The target is an Ig-like domain-containing cytochrome c-type biogenesis protein H from Nitrospirota: MADKFLRRCGLLAFGVVLAVAASAQAEPAASVKPIGQSLAISGKVSIAPSLAGKGSATDTLFVFARETSGPPMPVAIMRATKKDLPFTFRLDDSNSMMPSRTLSSVAMVVIVARLSKSGQAMPQSGDLEGMSQPVKPGTDGVTIVIDRERP

The starting design is a 64-residue minibinder: QPITKKDAEDFMVEPAMELLKEQKRQKKAGKLSPEFKAGLKQFKKDAAEFKKGGRLEEFLKLLN

In silico complex, binder last:
């Protein structure tokens, strides 16, 4: 009985896998620096109480970074639903629509949260929106309140 | 959660519309600035990744 258990401790060859982790310095020292590598923007989206009853729980929530200079190019985009509010988001280059225009490649963005009644990405009258102040890639703790209705 | 390809194409329409408005404004003022022409060229290059025959293509045809 005990010898059978000790032979199955050959599965402690997990320690061989952890021997790779024992050379844990294989992770670059830069991995202990949570900023600069991905140049992400993170934060939370909420909805103003005065608007919370509008729309449907299944309405699409778009959260996107839009450039502040030049054409208002969206450089990072994700979607959720109204029922996910309050929504914690992280935008980085994996949310880019195109390789030529990534979040890391721009100096300054505004984060936009839009609840779409139609589920379409095109903004429409009656959609609900909120925006951040201008922020740089790498900013954490961005707060957005959906507090207006598009005319 | 990732957006759909249609969503991505539709997100390009708003900047295309803004570029068209600025183009009309600059043409009315006499000519397109070099900065605007450069931005327009880059936008058309970025937009080339999206499918033809969509709403985006309609706006692209109006950008000169």
């Amino acid at each position: 009985m005990a010898d059978k258990f000790l032979r199955r401790c050959g599965l402690l060859a997990f320690g061989v896998v952890l021997a790779v982790a024992a050379s844990a310095q294989a992770e670059p020292a830069a991995s202990v620096k949570p900023i600069g590598q991905s140049l992400a923007i993170s934060g939370k989206v909420s909805i103003a109480p005065s608007l919370a009853g509008k729309g449907s729980a299944t309405d699409t929530l778009f959260v996107f970074a839009r450039e502040t200079s030049g054409p208002p190019m969206p450089v990072a985009i994700m979607r959720a639903t109204k029922k996910d509010l309050p929504f914690t988001f992280r935008l980085d280059d994996s949310n880019s629509m195109m390789p030529s225009r990534t979040l890391s490649s721009v100096a300054m963005v505004v984060i936009v949260a839009r609840l779409s009644k139609s589920g379409q990405a095109m903004p429409q009258s009656g959609d609900l929106e909120g925006m951040s102040q201008p922020v740089k890639p790498g900013t954490d703790g961005v707060t957005i309140v959906i507090d207006r209705e598009r005319p | 959660q990732p957006i759909t390809k249609k969503d991505a194409e539709d997100f390009m329409v708003e900047p295309a519309m803004e570029l068209l408005k600025e183009q009309k404004r600059q043409k009315k003022a006499g000519k397109l600035s070099p900065e605007f022409k450069a931005g327009l060229k880059q936008f058309k290059k970025d937009a080339a990744e999206f499918k033809k025959g969509g709403r985006l293509e309609e706006f692209l045809k109006l950008l000169n």

The site combines strands and loops. Target F62, F64 and I77, on the strands, form a nonpolar patch with loop residues P74 and A121, flanked by R79 and R114. Nearby loops present P71, P72 and M73 in one stretch, and M97, M98, S100 and R101 in another. The binder meets this surface with its N-terminal loop and first two helices.

Nothing here is measured: the structures are predicted, and every outcome is computed from them. Each mutant is compared with its template, the best design so far. Residues cited with numbers below 60 are the binder's, and the rest are the target's.

## Mutant 1: E18D

E18, in helix 1, rests against target P72. The E18D mutant's predicted binding parallels that of the template, which is retained. Aspartate still reaches P72, suggesting that the extra methylene of glutamate adds little. Binder I3 loses contact with target M97 at no evident cost.

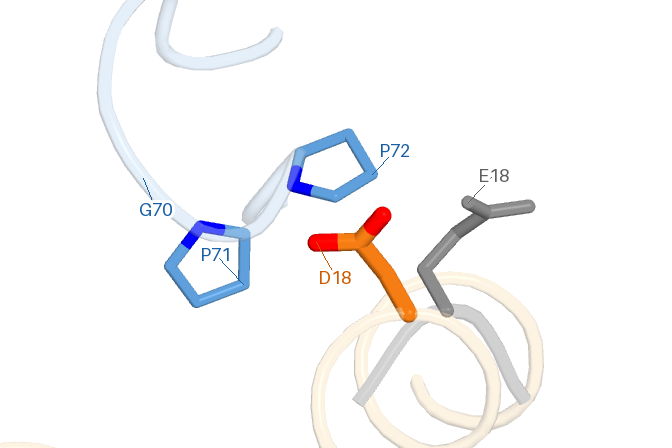
E18D beside target G70, P71 and P72, with the old side chain gray, the new one orange and target residues blue. These views use one predicted model apiece and draw its polar contacts as dashes; the description keeps to bonds found in a majority of the models.

## Mutant 2: I3Y

I3, in the N-terminal loop, lies against target I77, M78, R79 and M97. With tyrosine there, the binder is expected to associate about as readily as the template, so isoleucine stays. Y3 exchanges M78 for N95 and hydrogen-bonds to the backbone of S96 and M97. These gains may simply offset the altered packing.

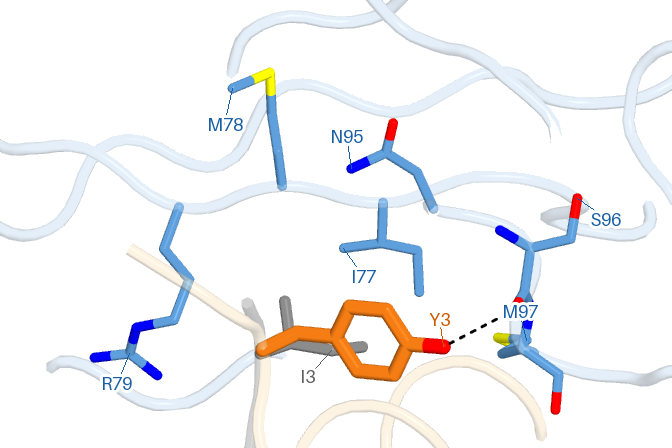
I3Y among target I77, R79, N95, S96 and M97.

## Mutant 3: Q1Y

Q1 touches target R79, and their backbones share a hydrogen bond. Once Q1Y is made, the modelled grip is looser than the template's, and the substitution is dropped. Y1 keeps both interactions and adds target A80. I3 leaves M97, but that loss is tolerated in mutant 1, so the contacts do not explain the decline.

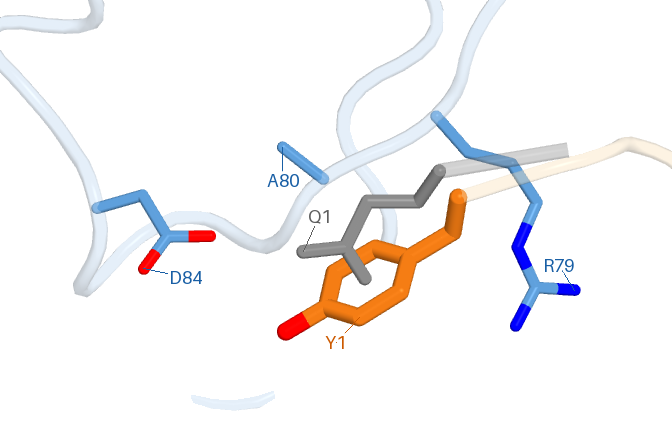
Q1Y near target R79, A80 and D84.

## Mutant 4: D7N and F11D

In helix 1, D7 forms a salt bridge with target R79 and touches F62 and A121, while F11 sits among F62, F64, P74, I77 and A121. Introducing D7N and F11D sharply lowers predicted binding, and neither is kept. No reliable pose emerges. Neutralizing the partner of R79 and placing a carboxylate on a nonpolar patch are both plausible causes.

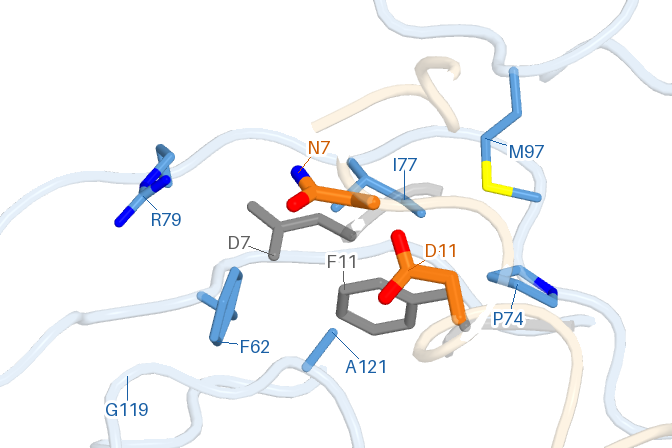
D7N and F11D laid onto the template's pose, near target F62, P74, I77 and R79.

## Mutant 5: D46E

D46, in helix 2, touches target M98, hydrogen-bonds to S100 and pairs with the charge of R101. The D46E mutant behaves in the model as an improved binder and becomes the template. Glutamate keeps the same partners, while binder E14 loses its salt bridge to R114 and P15 leaves P72. The longer side chain may reach its partners with less strain, though no added contact accounts for the gain.

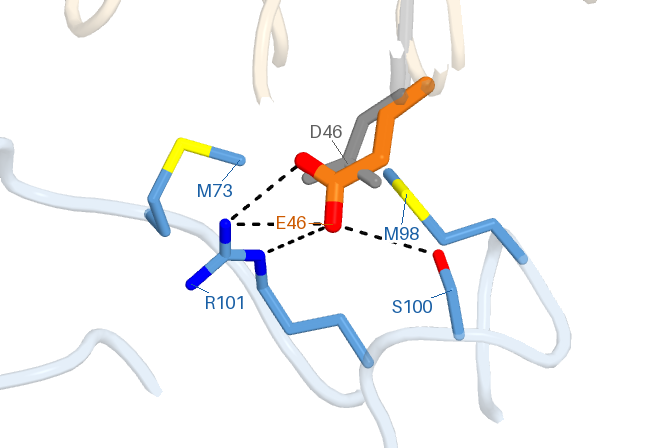
D46E beside target M98, S100 and R101.

## Mutant 6: E14Y, E46D and E49Q

E14 now touches target P72, E46 engages M98, S100 and R101, and E49 grazes M97 through P99. With all three replaced, predicted binding goes down, and the template stands. Y14 meets M122 and P123 and hydrogen-bonds to R150. D46 keeps the R101 salt bridge, while Q49 takes over the bond to S100. Undoing D46E probably contributes, although its share cannot be separated.

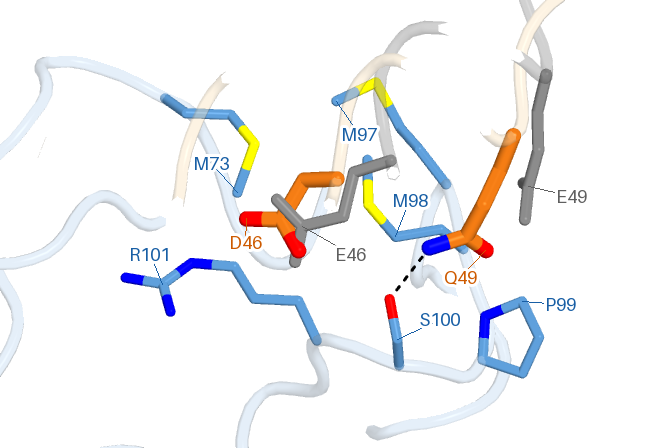
E46D and E49Q near target M73, M98, S100 and R101.

## Mutant 7: Q1D, F11W and E49D

Q1 holds the backbone of target R79, F11 occupies the nonpolar patch, now also touching M97, and E49 lies at the margin. This mutant underperforms the template by a wide margin in predicted binding and is discarded. Its pose is too uncertain to assign contacts. Tryptophan may be too bulky for the patch, but either new aspartate could also matter.

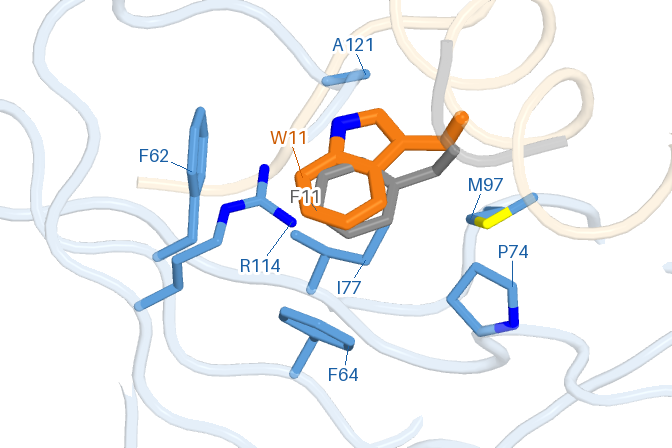
F11W with target F62, F64, P74, I77 and A121.

## Mutant 8: P15Y, G39R and E57Q

P15, in helix 1, touches target M73, whereas G39 in helix 2 and E57 in helix 3 have no lasting target contact. The mutant is predicted to associate more readily than the template, and all three substitutions carry forward. Y15 spans P71, P72 and M73. R39 forms a salt bridge with E67, despite the nearby positive charge of R101, and Q57 stays out of the interface.

Binder D10 gains a hydrogen bond to the A121 backbone, and E14 regains R114. Aromatic rings pack well against proline, and replacing proline and glycine generally steadies helices, so several effects may combine.

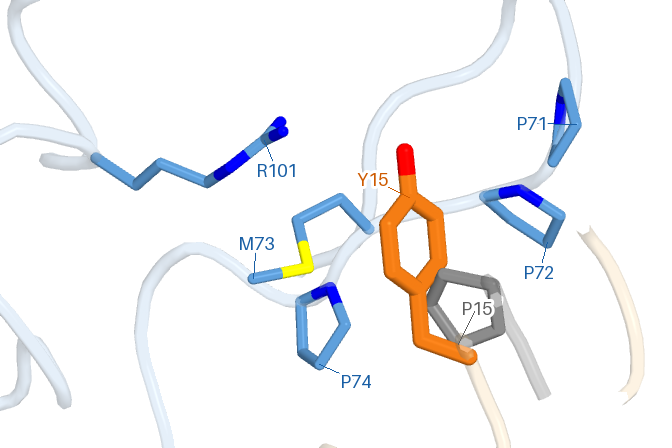
P15Y beside target P71, P72 and M73.

## Mutant 9: K6I and F11Y

K6, in helix 1, only brushes target Q120, while F11 fills the nonpolar patch. With K6I and F11Y, the computed grip is far looser, and both are rejected. The binder adopts a different pose: I6 takes F62, I77 and R79, while Y11 leaves the strands and hydrogen-bonds to the P72 backbone. The hydroxyl's need for a polar partner may drive this rearrangement.

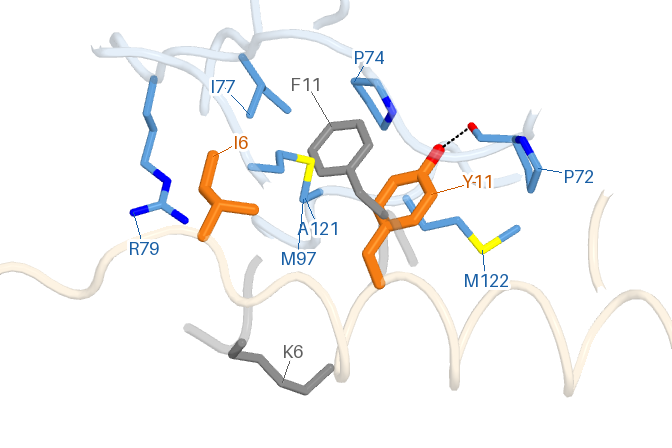
K6I and F11Y among target P72, P74, I77, R79 and M122.

## Mutant 10: F11Y, E18D and E46G

F11 reaches the target's strands, E18 skims P71, and E46 engages M98, S100 and R101. Introducing these substitutions greatly lowers predicted binding, so the template is unchanged. Y11 again leaves F62, F64 and I77, this time bonding to the A121 backbone. G46 retains only glancing contacts, and binder D7 loses its salt bridge to R79. Disruption at both 11 and 46 probably contributes.

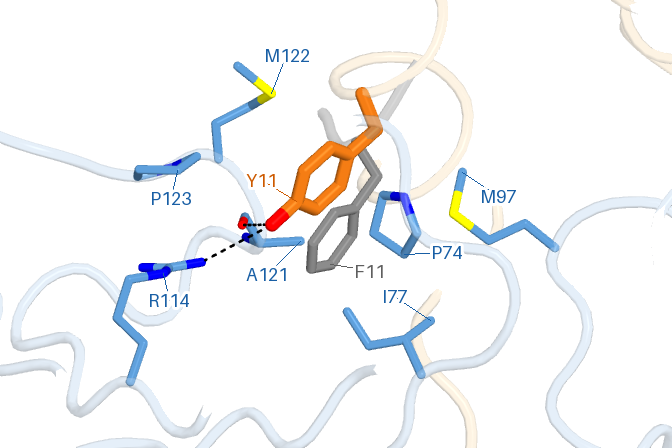
F11Y near target P74, M97, A121, M122 and P123.

## Mutant 11: F11Y and R39K

Here the substitution of F11 in the nonpolar patch accompanies one at R39, the partner of target E67. The mutant is modelled as a severely compromised binder and is set aside. Y11 bonds to the A121 backbone, away from the strands, and K39 finds no stable partner. F11Y is never tested alone, but its recurring displacement suggests that the patch accommodates a hydroxyl poorly.

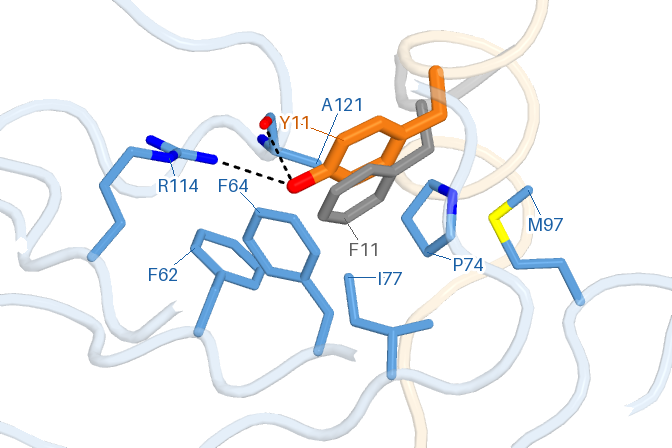
F11Y with target F62, F64, P74, I77 and A121.

## Mutant 12: I3R and Q42E

I3 lies against target I77, M78 and M97, and Q42, in helix 2, scarcely reaches S100 and R101. With I3R and Q42E, predicted binding falls steeply, and neither is adopted. R3 sits beside R79, the pose shifts, and E42 only grazes P71. Q1 loses its backbone hydrogen bond, while D7 and F11 both leave F62. Since bulky tyrosine is tolerated at position 3, repulsion from R79 is a likelier cause than size.

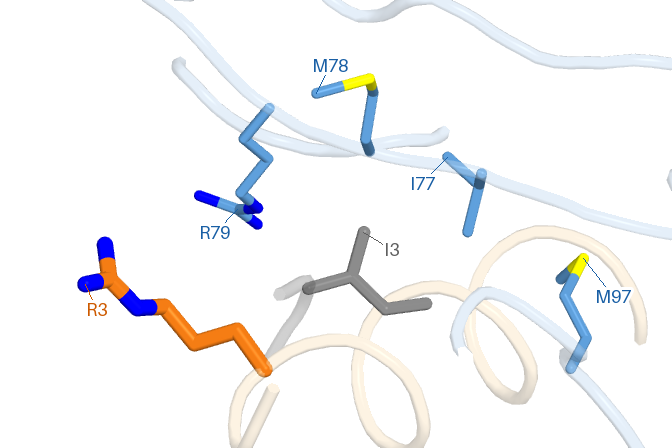
I3R near target I77, M78, R79 and M97.

## Mutant 13: M12Y and Y15W

In helix 1, M12 meets target M97 and M98, and Y15 covers P71 through M73. The mutant's computed binding falls far short of the template's, and both substitutions are dropped. The new rings keep those partners, and Y12 adds M73. However, F11 leaves F62, E14 loses its salt bridge to R114, and L19 leaves P71. The added bulk may prop the helix out of position.

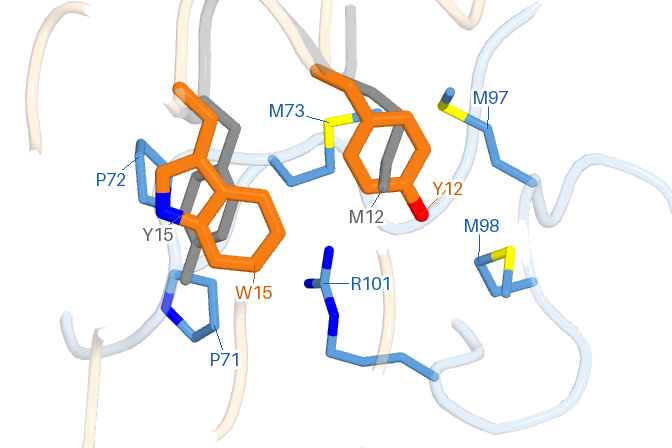
M12Y and Y15W beside target P71, P72, M73, M97 and M98.

## Mutant 14: Q1M, I3L and D10E

Q1 bonds to the backbone of target R79, I3 touches I77, M78 and M97, and D10 bonds to the A121 backbone beside M122. Once all three are replaced, the binder is expected to grip more loosely, so the template remains. E10 bonds to the backbones of both A121 and M122, but M1 lacks the bond to R79, and L3 trades M78 for R79. A less well seated N-terminal loop may outweigh the gains.

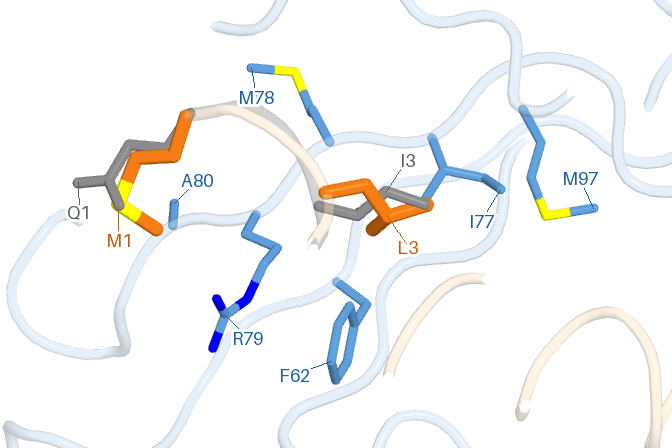
Q1M and I3L along target I77, M78 and R79.

## Mutant 15: D7Y and L19I

D7 pairs with target R79 beside F62 and A121, and L19, farther along helix 1, touches P71. Introducing D7Y and L19I lowers predicted binding drastically, and neither is retained. The binder cannot be placed with confidence. As in mutant 4, the carboxylate facing R79 is gone, which suggests that it matters, although neither mutant isolates it.

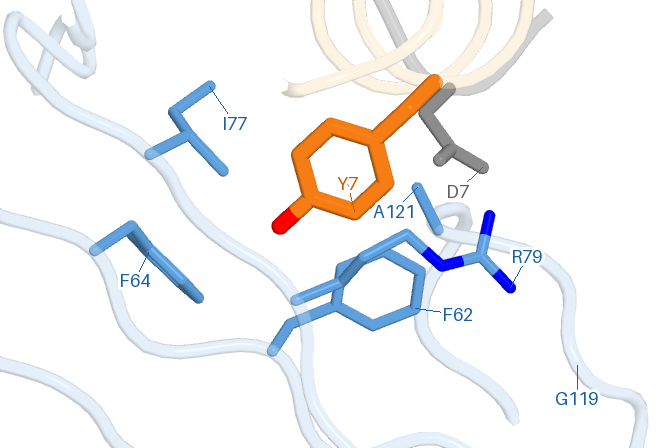
D7Y laid onto the template's pose, near target F62, R79 and A121.

## Mutant 16: L19A and F59L

L19 rests on target P71, while F59, in helix 3, has no persistent target contact. The mutant behaves as an improved binder in the prediction, and both substitutions are kept. A19 hardly reaches P71, but F36 and F43 of helix 2 now meet P71 and M73, respectively. I3 gains F62, and both I3 and M12 leave M97. Smaller side chains may let the helices settle closer to the target, with either substitution possibly responsible.

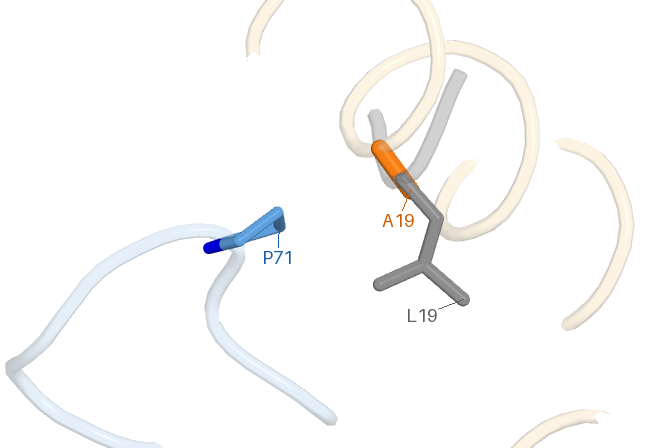
L19A beside target P71.

## What the target favors

Mutant 16 is the best design overall, carrying P15Y, L19A, G39R, D46E, E57Q and F59L. Its interface is confidently modelled, and its predicted binding is far better than that of the starting design.

Its sequence is: QPITKKDAEDFMVEYAMEALKEQKRQKKAGKLSPEFKARLKQFKKEAAEFKKGGRLQELLKLLN

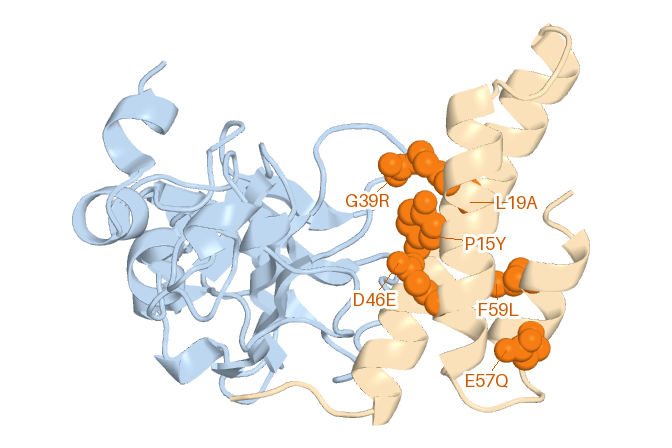
The final complex, with the target pale blue, the binder pale orange and side chains that differ from the start as orange spheres.

The predictions favor a nonpolar center bordered by complementary charges. Phenylalanine at binder position 11 covers target F62, F64, P74 and I77. Acidic residues at 7, 14 and 46 meet target R79, R114 and R101, and the preference for glutamate over aspartate at 46 is the only gain traced to a single substitution. Q1 and D10 add hydrogen bonds to the target backbone, while position 3 accepts isoleucine or tyrosine. Along the target loop from E67 to M73, the favored combination is tyrosine at 15, a small residue at 19 and arginine at 39.

Mostly on the evidence of combined substitutions, the predictions argue against a charge, hydroxyl or larger ring at 11, removal of the acid at 7 or 46, and a positive charge at 3 beside target R79. They also disfavor replacing Q1 with tyrosine or methionine, and enlarging 12 and 15 together.